Biochemist: How does a binder grip a site made mostly of loops, where charged side chains sit among glycines, tyrosines and a proline? The target is a DUF4325 domain-containing protein from Gammaproteobacteria.

Target sequence: MKTKKLKNIVVTDFHPKPYGRYTTDGPGCELSSGEVFRDKVLAPALRDYDLVHVDLTGYNRYGRSFLDEAFGGLIRESGFNYQELKEKLTYDHESVKSILQVIDERIEAAERDRNS

Starting minibinder: MRITAEEFMEVYSEFNDALGLYMEGKLSLEDAVAIARNFAREYGKLTEADQDRLAKFMADQLFDDEIEEVIKILESVGSGNAEEFLRRFRRALQ

Backbone model:
């Protein structure tokens, strides 16, 4: 019998107010950016666990650049494809549901670009 | 008197928080403009290189509807520093 390994990631544990796309975008982006969250937290978890849940609750002002690099960047830079992410990755925000639609759209855009 | 880009990030954070509250209907336009006036004043204390970098950072970070509101709010400030930010911000959006 096989038990699926679950990882729960709380984004505000990574950084209380994440911002920026790349480590080089501006002051503090070496700690806060979508690139850093993707490379140090999210992609490793997706490789090591069967299921990964990302809890975005606790901060309401995620930028376009952060979400696109953290999630769309999984396909562009980290070697995942859409089917893998659909099977392994979930995310939620208790109050700002529009963030989830942004993440959905950025992942889908990255998959379309991969297939071009 | 100059400030560093690092010091300015606290000013940016305060303006970004205010923008969110304003768009949720939890902050009046007048209060958003007051916070934006402070943002513009501190922006004017940055070097030109940091002004360019931070305007580009904001242009990449904000969603289209947030960009529209930032422009409206800073036009309402109407100061020379607000105009300088908007010039660089608009250029970065192209």
């Amino acid at each position: 019998m096989k038990t699926k390994k679950l990882k729960n990631i709380v984004v505000t544990d990574f950084h209380p107010k994440p911002y920026g796309r790349y480590t080089t975008d501006g002051p503090g982006c070496e700690l806060s950016s979508g690139e850093v969250f993707r490379d140090k937290v999210l992609a490793p978890a997706l490789r090591d666990y069967d299921l990964v849940h990302v809890d975005l609750t606790g901060y309401n002002r995620y930028g376009r650049s952060f979400l696109d690099e953290a999630f769309g960047g999984l396909i562009r830079e980290s070697g995942f494809n859409y089917q893998e992410l659909k099977e392994k990755l979930t995310y939620d925000h208790e109050s700002v549901k529009s963030i989830l639609q942004v993440i959905d759209e950025r992942i889908e855009a990255a998959e379309r670009d991969r297939n071009s | 008197m100059r400030i560093t880009a690092e010091e300015f990030m606290e000013v940016y954070s305060e303006f970004n928080d205010a923008l969110g509250l304003y768009m949720e209907g939890k902050l009046s336009l007048e209060d958003a403009v007051a916070i934006a006036r402070n943002f513009a004043r501190e922006y004017g204390k940055l070097t030109e290189a940091d002004q360019d970098r931070l305007a580009k950072f904001m242009a990449d970070q904000l969603f289209d509807d947030e960009i529209e509101e930032v422009i409206k709010i800073l036009e309402s400030v109407g100061s020379g520093n607000a105009e300088e930010f908007l010039r660089r911000f608009r250029r970065a959006l192209q």

Structural biologist: It has to reconcile charge, backbone hydrogen bonding and nonpolar packing on one irregular surface. All the structures and binding effects we discuss are computed predictions, not measurements.

Biochemist: What does the replacement M9Y do to the binder?

Structural biologist: M9, in helix 1, rests against target Y19 and P27. The design ranks far lower than the start. Tyrosine keeps the Y19 contact and hydrogen-bonds to the backbone of target K17, but leaves P27, and binder A59 loses its backbone hydrogen bond to target R64. A rigid ring probably fits here less well than flexible methionine.

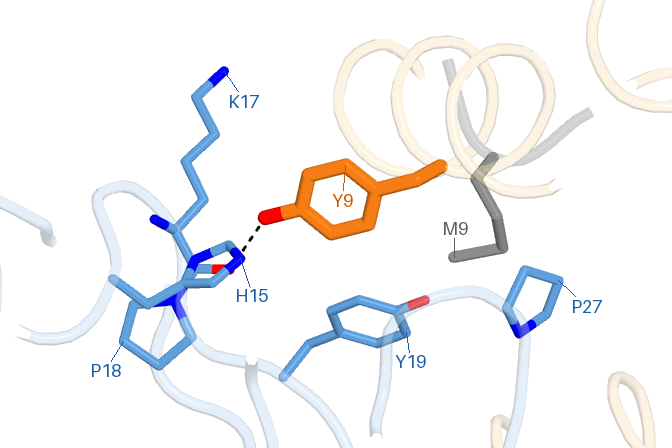
M9Y, with the old side chain gray, the new one orange, and target residues including K17, Y19 and P27 blue. Here and below, any dashes link polar atoms that lie close in one sampled model; the text goes by what most predictions agree on, which may be fewer bonds.

Biochemist: And M9Y+F63E?

Structural biologist: This also replaces F63, a binder loop residue lying against target G63, R64 and V102. The predicted loss against the start is large, and no reliable binding arrangement emerges. A charge may be poorly suited to that packing role, but M9Y is already costly alone.

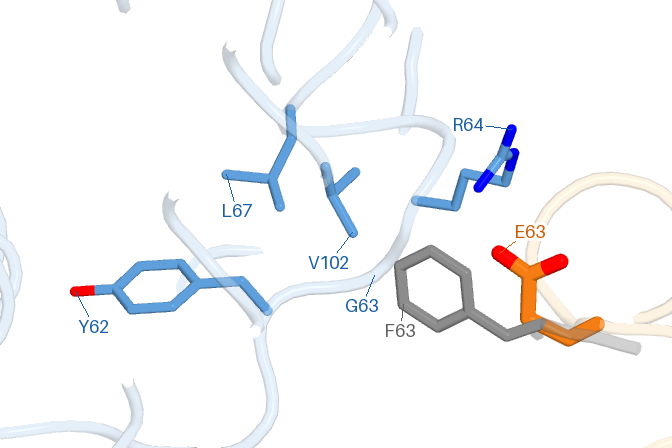
F63E beside target G63, R64 and V102.

Biochemist: What about D60H+D64E?

Structural biologist: D60, in helix 3, forms a salt bridge with target R21 and a backbone hydrogen bond to target R64, though it sits near the target's acidic D25. D64, in helix 4, has no consistent partner. The pair is expected to hurt badly. H60 keeps only the backbone bond, and E64 stays unengaged. Losing the bridge may outweigh relieving the repulsion, though the two replacements cannot be separated.

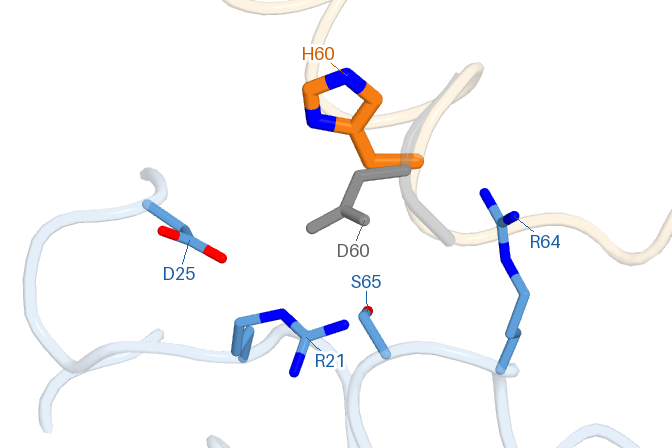
D60H among target R21, D25, R64 and S65.

Biochemist: How does A5I fare?

Structural biologist: A5, in helix 1, touches target P27. Isoleucine brings a large predicted loss. It still touches P27, so the contacts offer no explanation, although a branched side chain may be too bulky there.

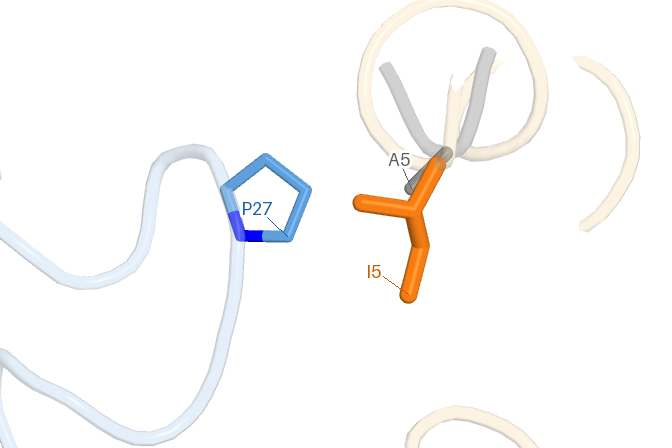
A5I next to target P27.

Biochemist: What happens with L19V+F63Y?

Structural biologist: L19, in helix 1, grazes target R61, while F63 covers target G63, R64 and V102. The design ranks about level with the start, which remains the best design so far. V19 loses its contact. Y63 preserves the packing and adds hydrogen bonds to the backbone of target Y62 and R64. Those may merely repay the cost of taking the hydroxyl out of water, or the replacements may offset each other.

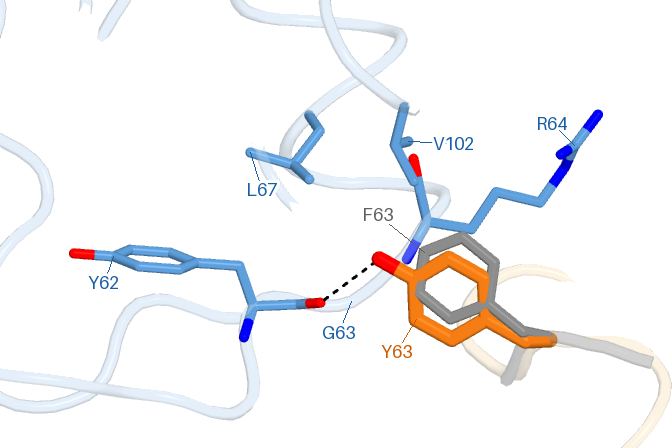
F63Y with target Y62, G63, R64 and V102.

Biochemist: And A5K+Q61I?

Structural biologist: A5 meets target P27. Q61, in helix 3, hydrogen-bonds to the backbone of target G20, lies against target G63 and pairs backbone to backbone with target R64. This design ranks far lower, with no dependable pose. Isoleucine cannot make glutamine's side-chain hydrogen bonds, and lysine may crowd the proline; either could be responsible.

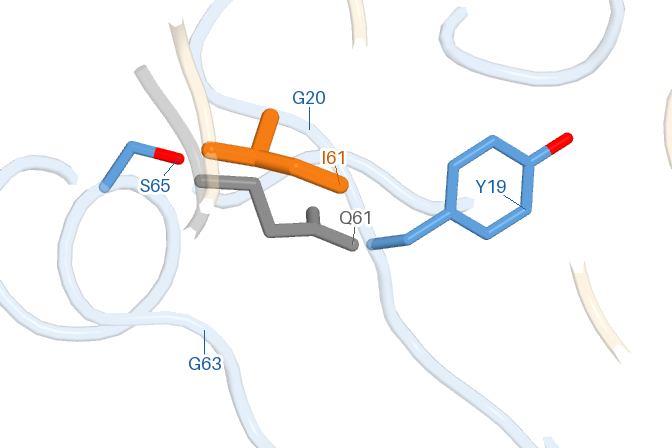
Q61I near target Y19, G20, G63 and S65.

Biochemist: What of Q61H+F63Y?

Structural biologist: Both original residues contact target G63 and R64, and Q61 also reaches target G20. A large loss is predicted, and the binder cannot be placed with confidence. Since F63Y appears tolerated alongside L19V, suspicion falls on histidine, which may not reproduce glutamine's reach and bonding geometry.

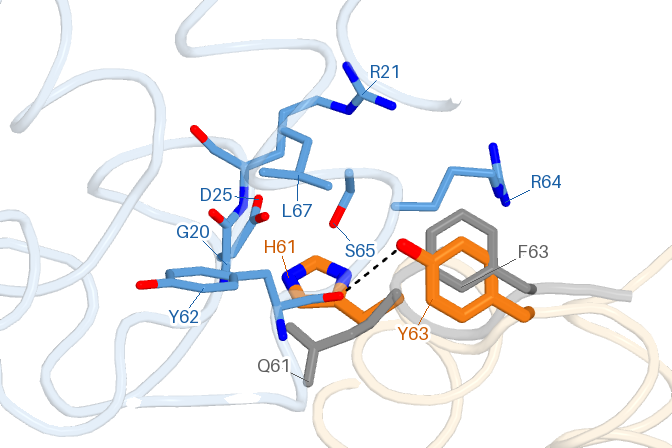
Q61H+F63Y amid target G20, Y62, R64 and S65.

Biochemist: What does reversing a charge with E66R do?

Structural biologist: E66, in helix 4, makes a salt bridge with target R61. The reversal is expected to hurt greatly. Two positive charges now meet, and their repulsion probably drives the accompanying shift in pose. Binder L54 and F57 gain packing along target D25 to P27, but hydrogen bonds from binder N16 and A59 disappear, as does the bridge from D60 to target R21.

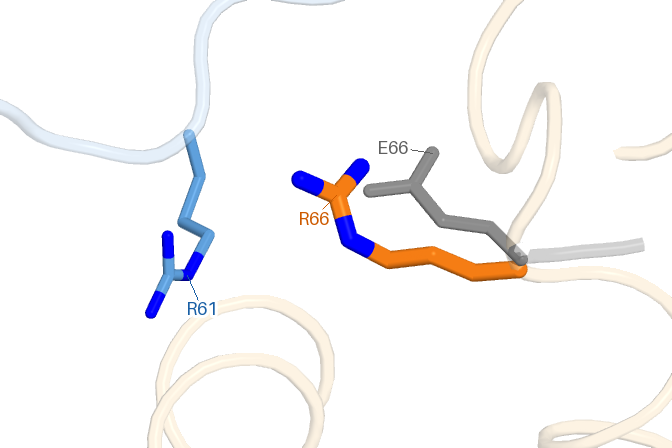
E66R beside target R61.

Biochemist: How about R53H?

Structural biologist: R53, in helix 3, only brushes target D25, G26 and P27. Histidine ranks lower than the start. It makes no lasting contact, perhaps because it is too short to reach that loop.

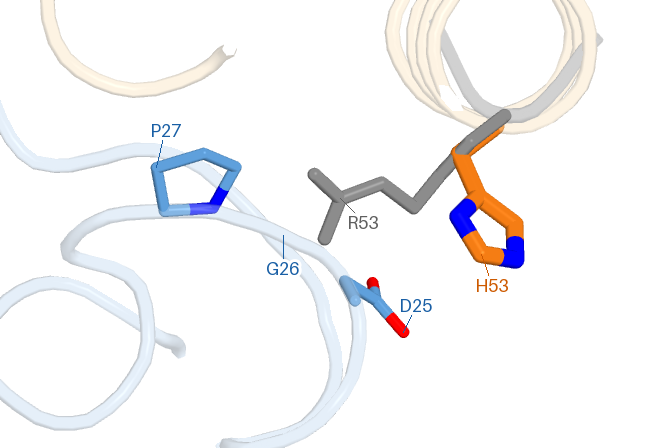
R53H with target D25, G26 and P27.

Biochemist: And F57M+E66L?

Structural biologist: F57, in helix 3, leans on target Y19, and E66 pairs with target R61. Together the replacements give a large predicted loss. M57 touches target Y19, G20 and D25, and binder S13 gains a hydrogen bond to target K17. However, target R61 loses both its salt bridge and its hydrogen bonds with binder N16. That echoes E66R, although M57 may share the blame.

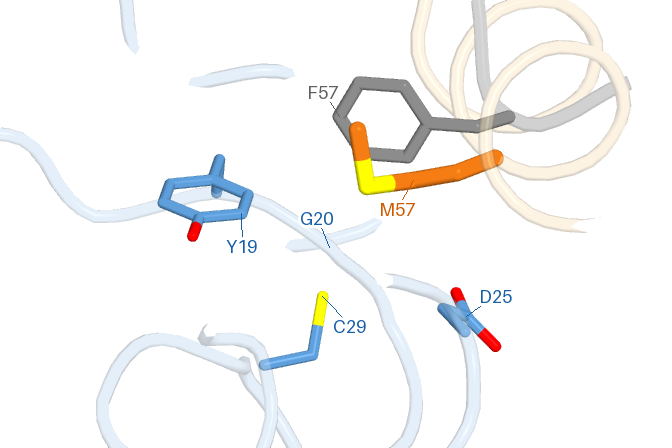
F57M near target Y19, G20, D25 and C29.

Biochemist: What does R53M do?

Structural biologist: It replaces the same arginine that skims target D25 to P27. This design ranks higher and becomes the best design so far. M53 settles against target G26 and P27. Binder F8 gains packing on target Y19 and P27, and N16 on target R61, while M9 leaves P27. A flexible, nonpolar chain plausibly suits this glycine and proline surface better than arginine or histidine.

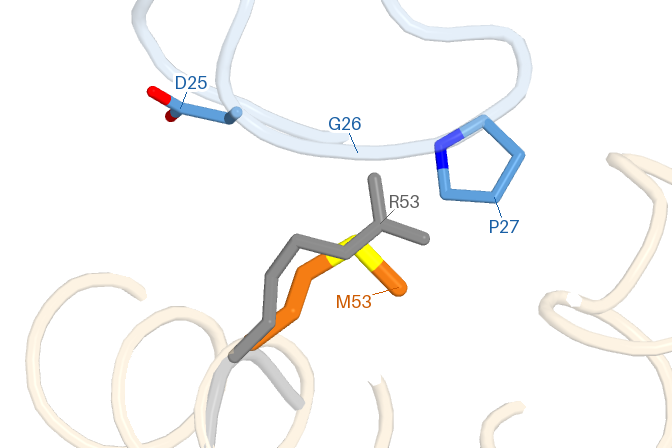
R53M beside target D25, G26 and P27.

Biochemist: With R53M carried forward, what about E48D?

Structural biologist: E48, in helix 3, has no persistent contact with the target. Shortening it gives a predicted loss. D48 has none either, so contacts do not explain this; aspartate's weaker preference for helices might.

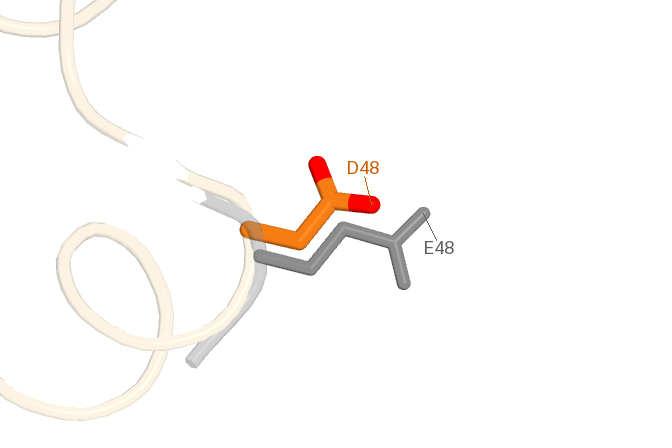
E48D, with no target residue near enough to draw.

Biochemist: And A5V+N16H?

Structural biologist: A5 touches target P27, while N16, also in helix 1, packs and hydrogen-bonds with target R61. The design ranks far below the best design so far. Both new residues keep those contacts, and binder E6 gains one with P27, but F8 leaves target Y19 and P27, and M53 leaves P27. As with A5I, extra bulk may disturb the fit, though histidine's share is unknown.

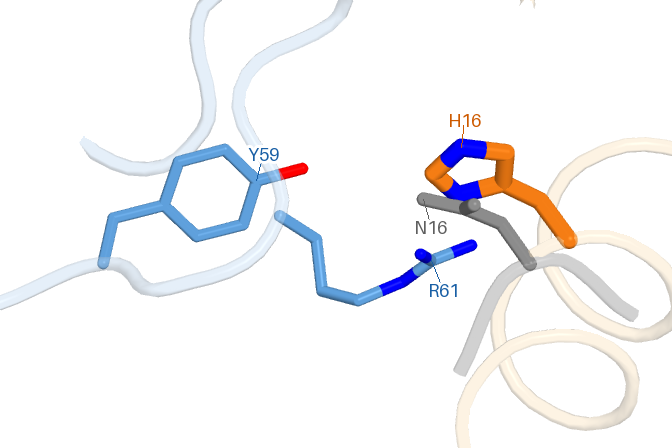
N16H near target Y59 and R61.

Biochemist: What happens with N16Y+E48D?

Structural biologist: N16 engages target R61, and E48 has no regular partner. The result is a predicted gain, so both replacements join R53M. Y16 keeps the backbone hydrogen bond and packing with R61 and bonds to that residue's backbone. Binder D60 adds a salt bridge to target R64, plus packing and a backbone pairing with target S65. Because E48D alone ranks lower, tyrosine is the likely source of the gain, perhaps by offering the arginine a broad aromatic face.

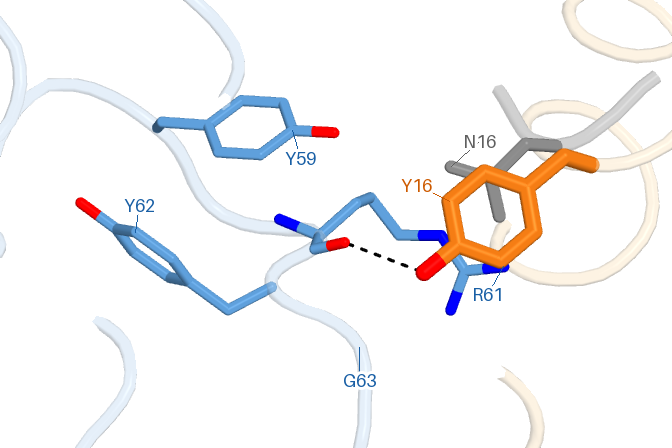
N16Y with target Y59, R61, Y62 and G63.

Biochemist: On that background, how does L62W fare?

Structural biologist: L62, in a binder loop, hydrogen-bonds to target R64 through its backbone. Tryptophan is expected to hurt. That bond survives, and binder M9 and Q61 regain contacts with target P27 and G20, respectively. Meanwhile F8 leaves target Y19 and P27, and M53 leaves P27. The large ring may act indirectly, but these mixed changes give no clear cause.

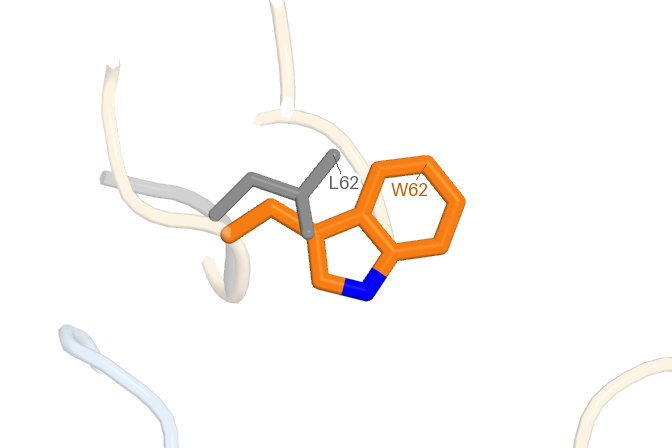
L62W, with no target residue within drawing range.

Biochemist: And Q61E?

Structural biologist: In the best design so far, Q61 touches target G63, pairs with the backbone of target R64 and hydrogen-bonds to target S65. Glutamate ranks far lower. It retains all three contacts, but neighboring binder D60 loses its hold on S65. With the shape nearly unchanged, the likely cost is placing a charge in a snug spot next to another acid.

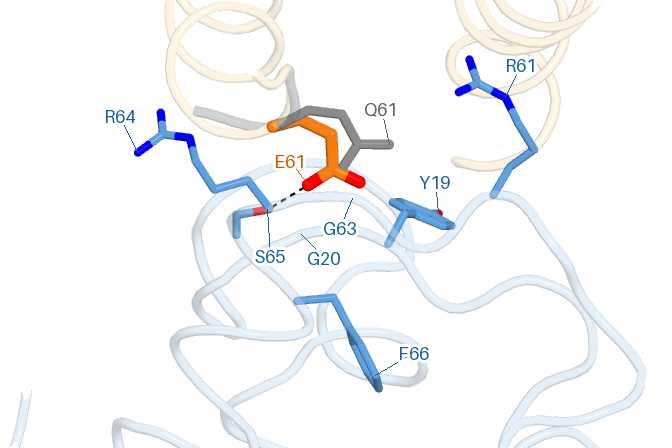
Q61E among target G20, G63, R64 and S65.

Biochemist: What about A5I+L19S?

Structural biologist: A5 sits against target P27, and L19 lightly touches target R61. The predicted loss is large, and there is no trustworthy pose to inspect. This agrees with A5I alone, while serine might additionally destabilize helix 1.

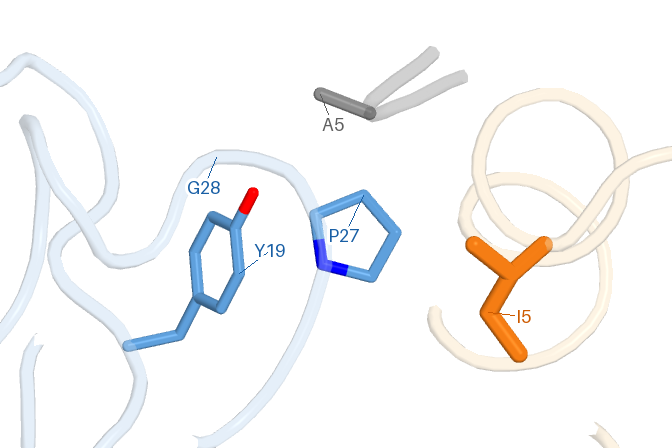
A5I, laid onto the earlier design's pose, near target Y19, P27 and G28.

Biochemist: What does N38R do?

Structural biologist: N38, in helix 2, makes no sustained contact with the target. Arginine is expected to help, and it is kept. R38 does not engage the target either. Elsewhere, binder M9 regains target P27 and D17 regains a salt bridge with target K17, while F8 leaves target Y19 and P27, and M53 leaves P27. Those same losses accompany L62W, so contacts do not settle the reason. An effect on the binder's helix stability or charge is possible.

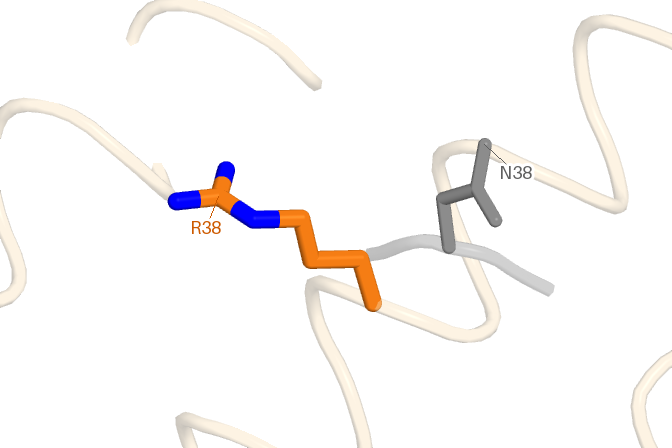
N38R, with no target residue close enough to show.

Biochemist: Which design comes out best overall?

Structural biologist: The one carrying N16Y+N38R+E48D+R53M. It ranks far higher than the start, and its interface is predicted with confidence.

Its sequence: MRITAEEFMEVYSEFYDALGLYMEGKLSLEDAVAIARRFAREYGKLTDADQDMLAKFMADQLFDDEIEEVIKILESVGSGNAEEFLRRFRRALQ

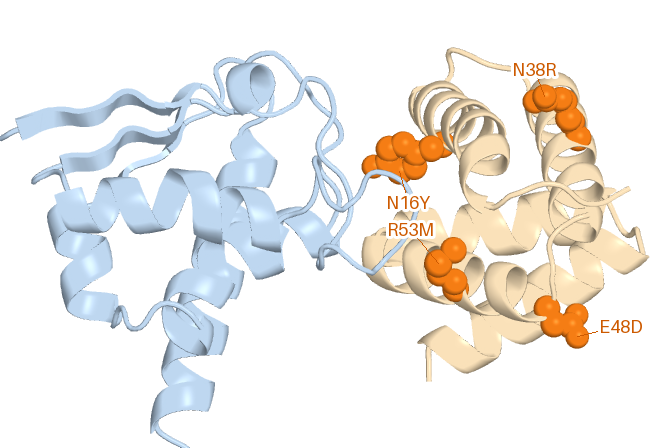
The whole final complex, with the target pale blue, the binder pale orange and side chains that differ from the start as orange spheres.

Biochemist: So what does this target want from a binder?

Structural biologist: Around target Y19 and the D25 to P27 loop, the predictions favor nonpolar packing from a small A5 and flexible M9 and M53, with F57 alongside. At target R61, they favor tyrosine at binder position 16 and an acid at 66. Binder D60 bridges target R21 and R64, and D17 pairs with target K17. Along target G63 to S65, the preference is for neutral, polar glutamine at binder position 61, and probably an aromatic ring at 63 that reaches target V102. Away from the interface, arginine is favored at 38, whereas D48 seems merely carried along.

The predictions argue against bulk at binder position 5, tyrosine at 9, histidine at 53, a negative charge at 61, tryptophan at 62 and a positive charge at 66. They favor preserving the partners of the target's arginines, since designs that lose those salt bridges rank far lower even when they gain contacts elsewhere.